The target is a C-type lysozyme inhibitor domain-containing protein from Sphingomonadaceae, possibly one domain of it: MTQGHSPQDDQAAALANAAPVELPPSVKSSKKYRCKDSSIVSVDFLSDDLSATVTPAGGSPTPLKAAAAGGPFVAEGFAVSGAGTSINITLPGKGAQACKA

The starting design is an 86-residue minibinder: SEEAARILYYVTEFGIYAAEKQGVKVDAAETRKAMYERFGGLDELSEEELAMAAYKFLKERGKKVPLAVFLQVARRVFEDFRRLRQ

Computed backbone of the complex, before any changes:
């Protein structure tokens, strides 16, 4: 029985020949929106059409989920309805706003 | 930068998910804290450094997840963001 023991060769082989890992959906599209209050909010729409990520300018990303494909996407204090150039966004402490890409 | 913050978010969250799919229980809050303490606020992030950091953090806590898992996670996230930039 013969086995290779080079650490560098083992790492290269692991990377080159690794089976694909199961990952969450990819980021399908991302757009920056200017909302009615002049704030800027980025929204990532994921490839499963059931997930989105909302990032206010200077803020942290927050995951949102939808019960049906295409939305609305929600989390506590957050909502995104619509997709494309004109959508409605709700952020914590704010009401729903019209926002445009 | 905002793009860097989103890349860090996705590599971290997808890395936790992928490790759990390998049958490894991870402390998600501790893992997030370690990644954000090291990489939070940076304007540029390295695909290889993010993958290696996640791997080493779990390895130091006795969690056996192949490095290739984290390299595939980071690669996919960086590919997504390259495509989105066009």
């Amino acid at each position: 029985m013969t086995q290779g023991h080079s650490p560098q060769d083992d790492q290269a082989a692991a990377l080159a020949n690794a089976a694909p890992v199961e990952l969450p959906p990819s980021v399908k599209s991302s757009k920056k929106y200017r909302c009615k209050d002049s704030s800027i909010v980025s929204v990532d729409f994921l490839s499963d059409d059931l997930s989105a990520t909302v990032t206010p300018a200077g803020g942290s990303p927050t995951p949102l989920k939808a019960a049906a494909a295409g939305g609305p996407f929600v989390a506590e204090g957050f909502a995104v309805s619509g997709a494309g150039t004109s959508i409605n966004i709700t952020l914590p402490g704010k009401g729903a706003q019209a926002c445009k890409a | 930068s905002e793009e860097a913050a989103r890349i860090l978010y996705y590599v971290t969250e997808f890395g936790i998910y992928a490790a759990e799919k390998q049958g490894v229980k991870v402390d998600a809050a501790e893992t997030r804290k370690a990644m954000y303490e090291r990489f939070g606020g940076l304007d540029e992030l390295s695909e290889e450094e993010l993958a290696m950091a996640a791997y080493k953090f779990l390895k130091e806590r006795g969690k056996k997840v192949p490095l290739a898992v984290f390299l595939q996670v980071a690669r996919r996230v960086f590919e997504d963001f390259r495509r989105l930039r066009q």

The site combines a loop, running from the target's P20 to V27, with a strand surface that includes S30, S42, D44 and T53. The binder faces it with helices 1 and 4. All structures and binding outcomes here are computed, and none has been measured. Each round alters the template, meaning the best design so far.

## Round 1: F14L

The binder's F14, in helix 1, rests on the target's P24. With F14L in place, predicted binding is much weaker than for the template. Leucine still reaches P24, but the binder's Q72 loses its hydrogen bond to the target's V21 backbone, suggesting a shift along the loop. The template stays.

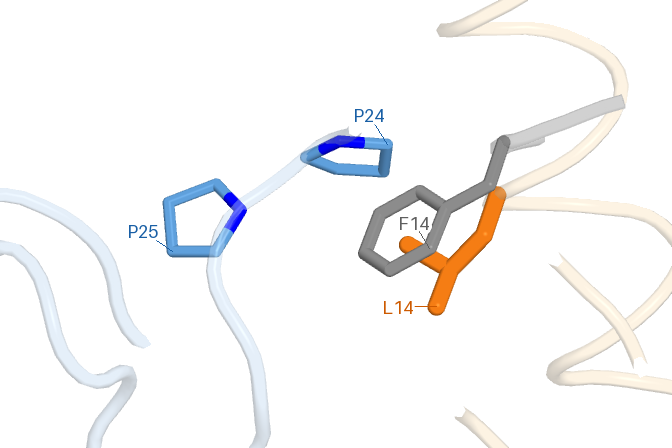
F14L near the target's P24 and P25, with the old side chain gray, the new one orange and target residues blue. Each close-up shows one of several predicted models, with close polar atoms joined by dashes; the discussion ignores those that don't recur across predictions.

## Round 2: Y17W and D80E

The binder's Y17 lies against the target's L23 and P24, while D80, in helix 4, touches S26 and V27 and hydrogen-bonds to the V27 backbone. The predicted outcome is a loss, and both are dropped. Tryptophan adds contact with the target's E22, whereas glutamate keeps only S26. Either the bulkier ring or the missing bond could be responsible.

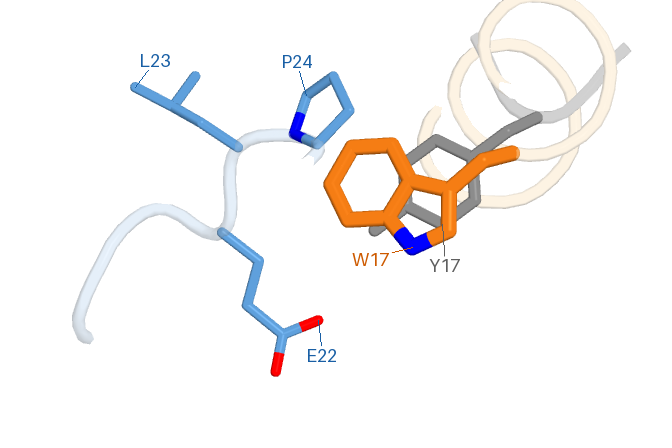
Y17W beside the target's E22, L23 and P24.

## Round 3: G15A and L42A

Neither the binder's G15, in helix 1, nor L42, in a loop, has a steady target contact. The computed verdict is favorable, and the pair enters the template. The alanines make no steady contact either. Alanine suits a helix better than glycine, so a firmer helix 1 is plausible, though neither substitution is tested alone.

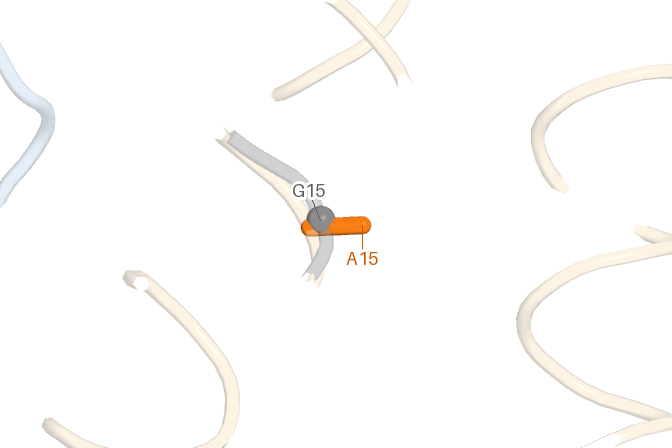
G15A, with no target residue close enough to draw.

## Round 4: Y9L and Y17L

The binder's Y9 sits on the target's T53 and P61; Y17 covers L23 and P24 and now hydrogen-bonds to E22. With both leucines in place, modelled binding is far weaker, and the template stands. The binder cannot be placed with confidence, so there are no new contacts to read. Aromatic rings stack well on proline, and losing them together may remove too much support.

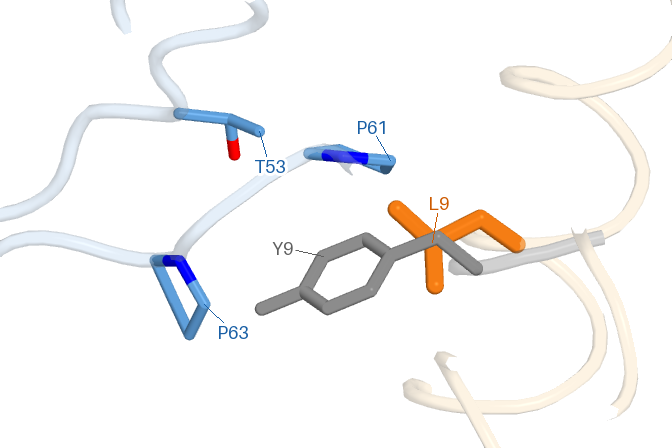
Y9L with the target's T53, P61 and P63.

## Round 5: E2Q and L84K

In helix 1, the binder's E2 forms a salt bridge with the target's K32 and a hydrogen bond to S42. In helix 4, L84 leans on the target's V27 and S29. Predicted engagement declines, so neither is kept. Q2 and the binder's R6 now touch the target's T55, and K84 moves to S30. Losing the charge pair or the nonpolar cover on V27 might explain the decline.

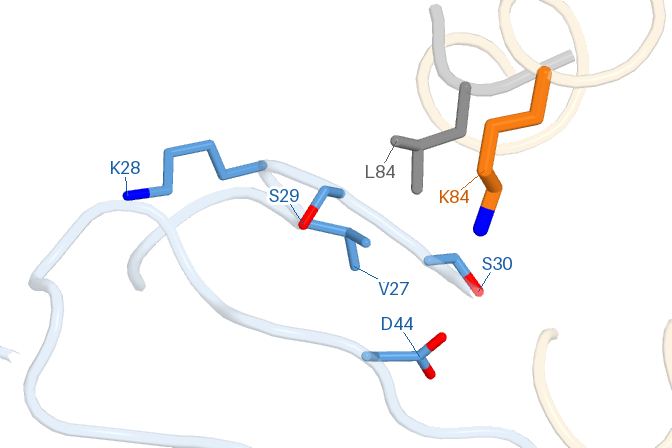
L84K among the target's V27, K28, S29, S30 and D44.

## Round 6: Y17R

The binder's Y17 spans the target's E22, L23 and P24. For arginine here, the predicted verdict is neutral, and tyrosine stays. R17 holds only P24, and the binder's K21 leaves the target's E22. The contacts do not explain this tolerance, although a positive charge near E22 might offer some compensation.

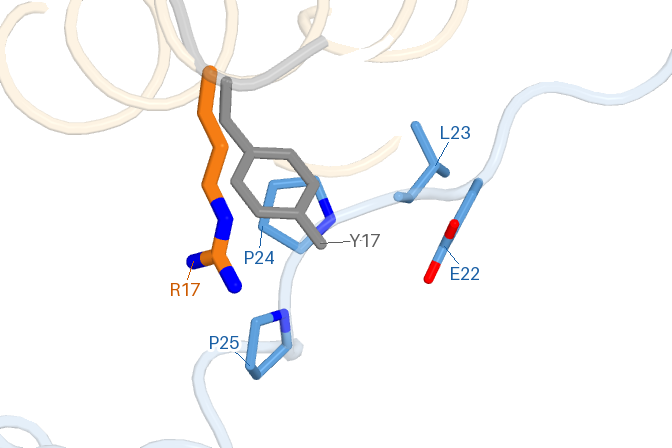
Y17R alongside the target's E22 through P25.

## Round 7: E2D

The binder's E2 pairs with the target's K32 and bonds to S42. With E2D in place, binding is predicted to be stronger, and aspartate is carried forward. The shorter side chain only grazes the target's K32 and G58, while the binder's R76 gains a hydrogen bond to the target's P25 backbone. The salt bridge appears dispensable, and its loss may let the binder settle differently on the loop.

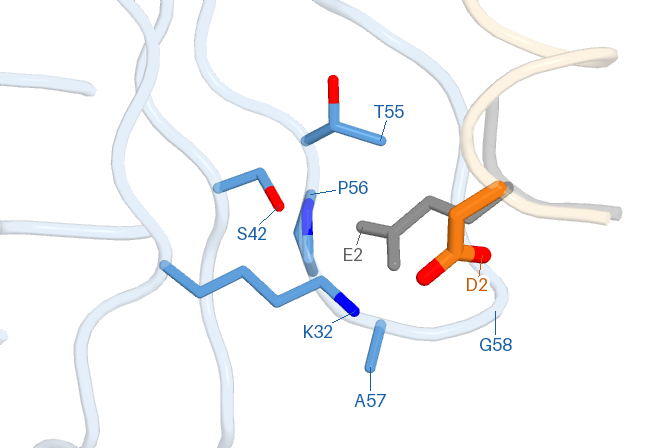
E2D near the target's K32, S42, T55 and G58.

## Round 8: Y10F and R75E

The binder's Y10 lies on the target's V27, D44 and T53, hydrogen-bonding to the last two; R75, in helix 4, touches the target's L15. The computed outcome is a large loss, and both are discarded. F10 keeps the packing and adds the target's L46, but has no hydroxyl for bonding. E75 has no steady contact, and the binder's Y17 and Q72 lose hydrogen bonds too. The hydroxyl is a likely factor, though the charge reversal could contribute.

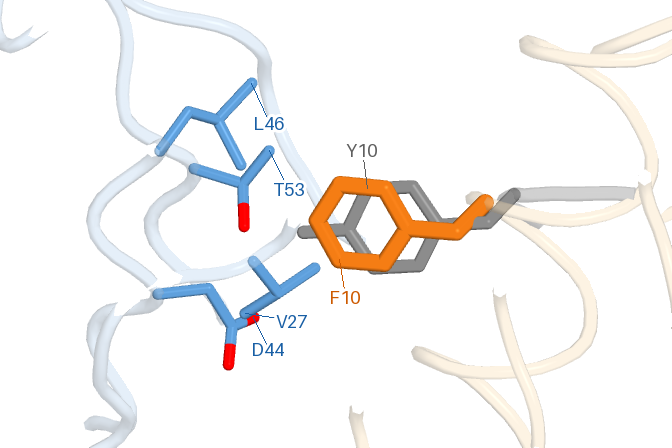
Y10F against the target's V27, D44, L46 and T53.

## Round 9: A18L and V69A

The binder's A18 brushes the target's E22 and L23, and V69, in helix 4, rests on V21. The predicted verdict is strongly unfavorable, leaving the template unchanged. L18 only skims the target's V21, A69 loses steady contact, and the binder's Y17 lets go of L23 and its bond to E22. Added bulk in helix 1 apparently cannot replace the valine's fit, and may itself displace the loop.

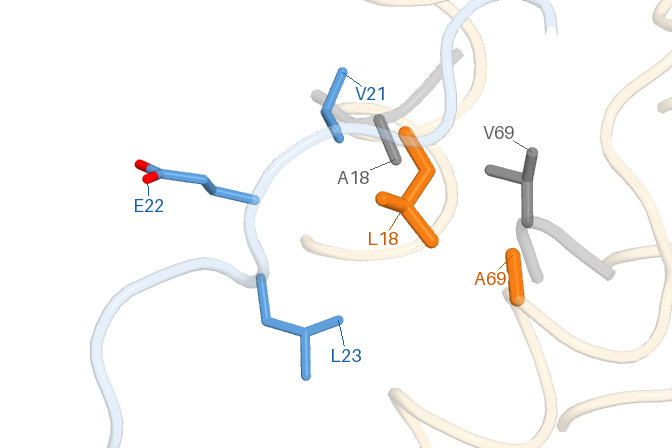
A18L and V69A around the target's V21, E22 and L23.

## Round 10: R76M and L84V

The binder's R76 lies along the target's L23 and S26, hydrogen-bonding to S26 and the P24 and P25 backbone. L84 contacts the target's V27 and S29. With these substitutions, expected binding is weaker, so the template stays. M76 retains only L23, and V84 trades V27 for S30. Methionine cannot donate side-chain hydrogen bonds, a plausible cost, but the smaller valine may share the blame.

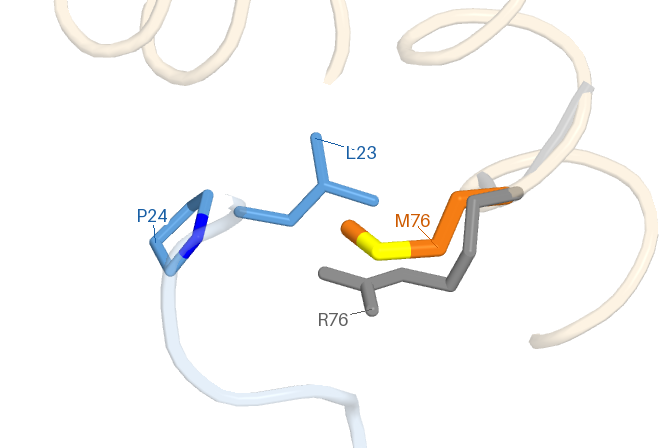
R76M by the target's L23 and P24, with the old binder laid onto the new pose.

## Round 11: Q22R and A68L

The binder's Q22 grazes the target's V21, while A68 lightly meets its A14, L15 and A18. The predicted outcome is a setback, and neither is retained. R22 gains a hydrogen bond to the target's A19 backbone, but L68 finds no steady partner. The binder also loses Y17's bond to the target's E22 and L71's contact with L15, so the larger side chains may disturb this edge.

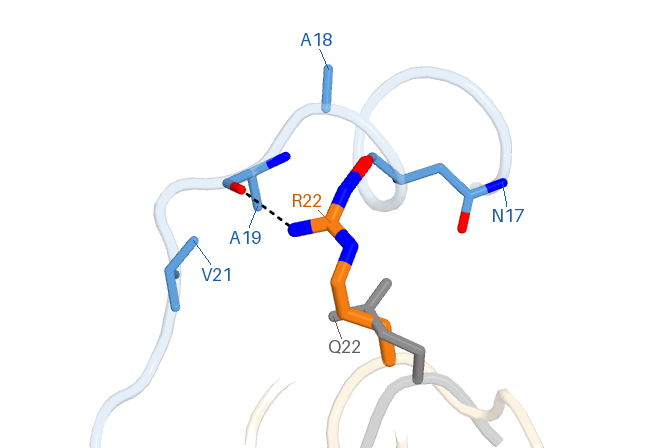
Q22R near the target's N17, A18, A19 and V21.

## Round 12: Y10R

The binder's Y10 both packs and hydrogen-bonds at the target's D44 and T53, with V27 alongside. The computed verdict on arginine is sharply unfavorable, and tyrosine remains. R10 keeps only a bond to T53, forming no salt bridge with D44, and the binder's Y17, V73 and R76 lose loop contacts. Together with round 8, this suggests a need for both ring and hydroxyl.

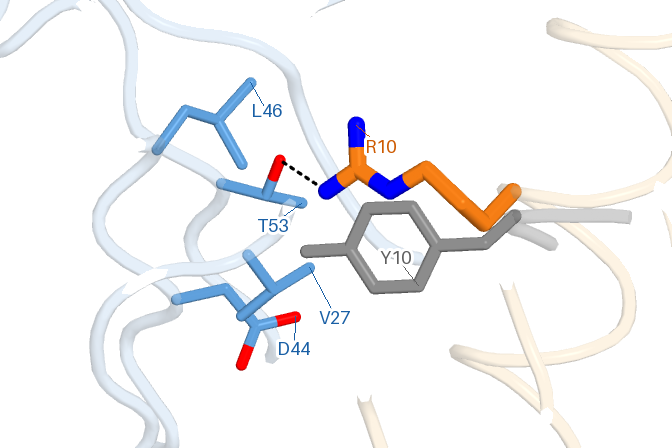
Y10R facing the target's V27, D44, L46 and T53.

## Round 13: F14N and D80E

The binder's F14 touches the target's P24, and D80 holds S26 and V27, including the V27 backbone. With this pair in place, predicted binding is stronger, and both join the template. N14 still meets P24, and E80 keeps only S26. The binder's L84 gains the target's S30, while L71 and R75 release L15 and V73 releases L23. These contacts do not explain the gain. D80E also appeared in round 2's loss, so its effect remains unresolved.

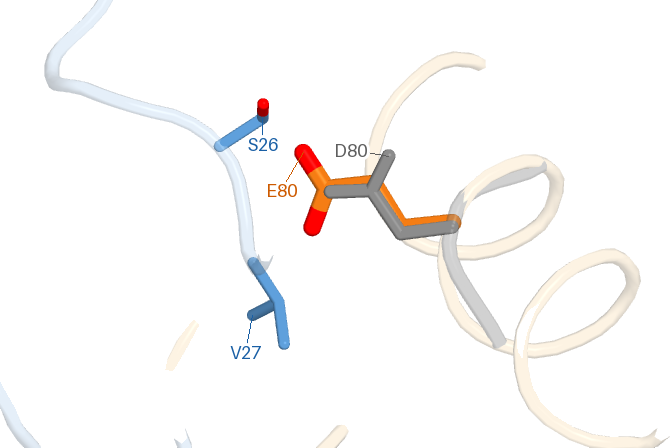
D80E next to the target's S26 and V27.

## Round 14: Q72R and E80L

The binder's Q72 rests on the target's V21 and bonds to its backbone; E80 touches S26. Modelled engagement falls, and the template is kept. R72 touches V21 without the bond, L80 shifts to V27, and the binder's R83 loses its bonds to the target's V27 and K28 backbone. Exposed backbone probably needs polar partners that nonpolar contact cannot replace.

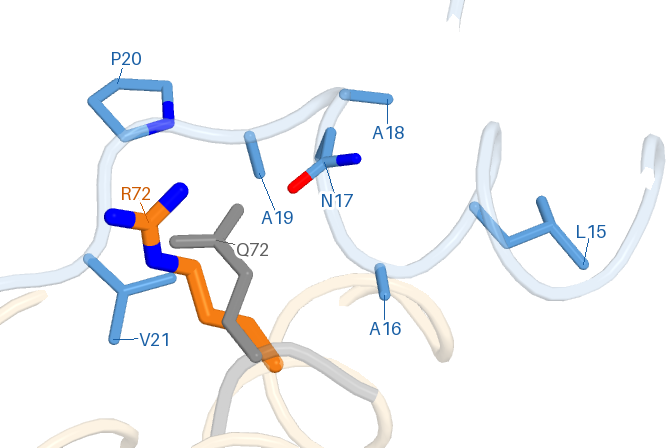
Q72R along the target's L15 through V21.

## Round 15: Y17L and R83Q

The binder's Y17 covers the target's E22, L23 and P24, and R83, in helix 4, bonds to the V27 and K28 backbone. The predicted verdict is heavily unfavorable, so both are dropped. L17 reaches only P24, and Q83 has no steady contact. Arginine at 17 was tolerated with similarly little contact, which points toward R83, although leucine at 17 also featured in round 4's large loss.

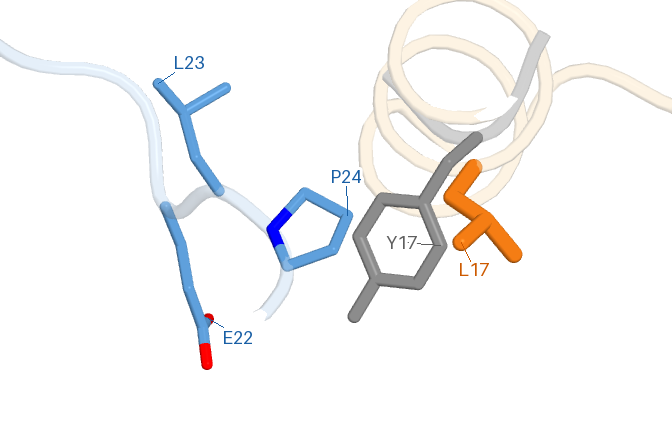
Y17L beside the target's E22, L23 and P24.

## Round 16: E48T

The binder's E48, in helix 3, has no steady target contact. With E48T in place, predicted binding is about the same, and glutamate stays. Threonine likewise finds no partner, as expected away from the interface, though the binder's R83 loses its bond to the target's K28 backbone.

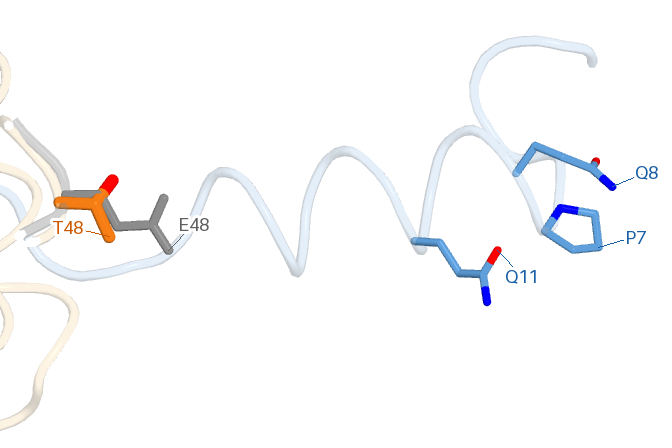
E48T with the target's P7, Q8 and Q11.

## Round 17: D2Q and L71K

The binder's D2 now touches the target's A57 and bonds to the G58 backbone, while L71 has no steady partner. The computed outcome is essentially no change, and neither is adopted. Q2 contacts the target's T55, bonding to its backbone and to S42; K71 remains unengaged. One set of polar contacts seems to stand in for another.

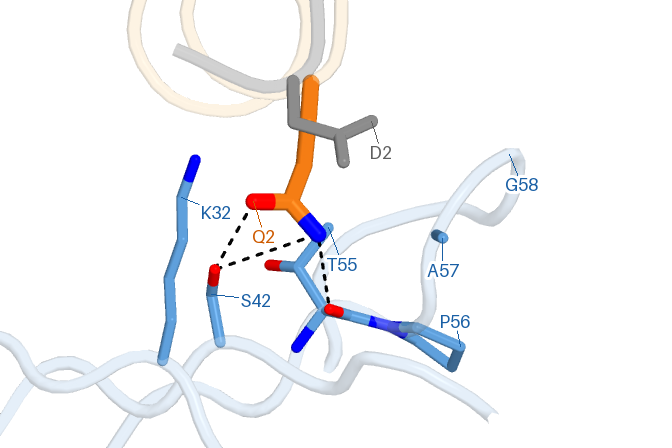
D2Q near the target's S42, T55, A57 and G58.

## What the target wants

The best design comes from round 13 and carries E2D, F14N, G15A, L42A and D80E. Its modelled interface is confident, and its predicted binding is far better than the starting design's: SDEAARILYYVTENAIYAAEKQGVKVDAAETRKAMYERFGGADELSEEELAMAAYKFLKERGKKVPLAVFLQVARRVFEEFRRLRQ

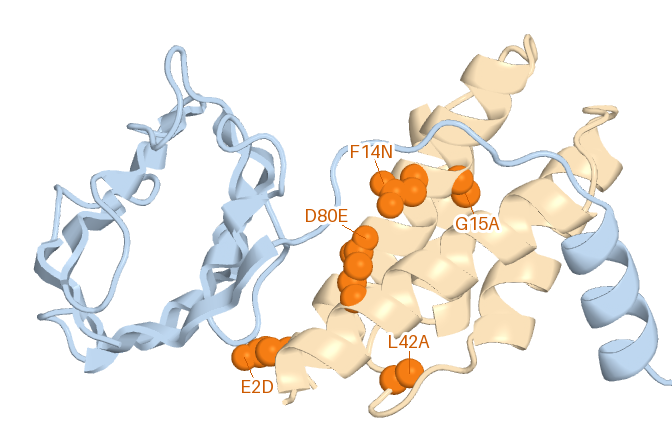
The final complex, with the target pale blue, the binder pale orange and side chains that differ from the start as orange spheres.

On the strand surface, the predictions favor tyrosine at binder position 10, with its ring against the target's V27 and L46 and its hydroxyl bonding to D44 and T53. Beside it, the binder's Y9 covers the target's P61 and P63, and R6, never varied, pairs with D44. Binder position 2 does well with aspartate and needs no salt bridge.

Along the target's loop, they favor hydrogen-bond donors for the backbone: the binder's Q72 for V21, R76 for P24, and R83 for V27 and K28. Nonpolar support comes from the binder's V69 on the target's V21 and L84 on V27. These preferences rest on paired substitutions, so individual contributions are uncertain. Near the target's P24, the predictions accept tyrosine or arginine at binder position 17, and asparagine at 14 when paired with E80.

They argue against leucine at binder positions 14 and 17, replacing Y10, removing the backbone-bonding side chains, and adding bulk near the target's V21.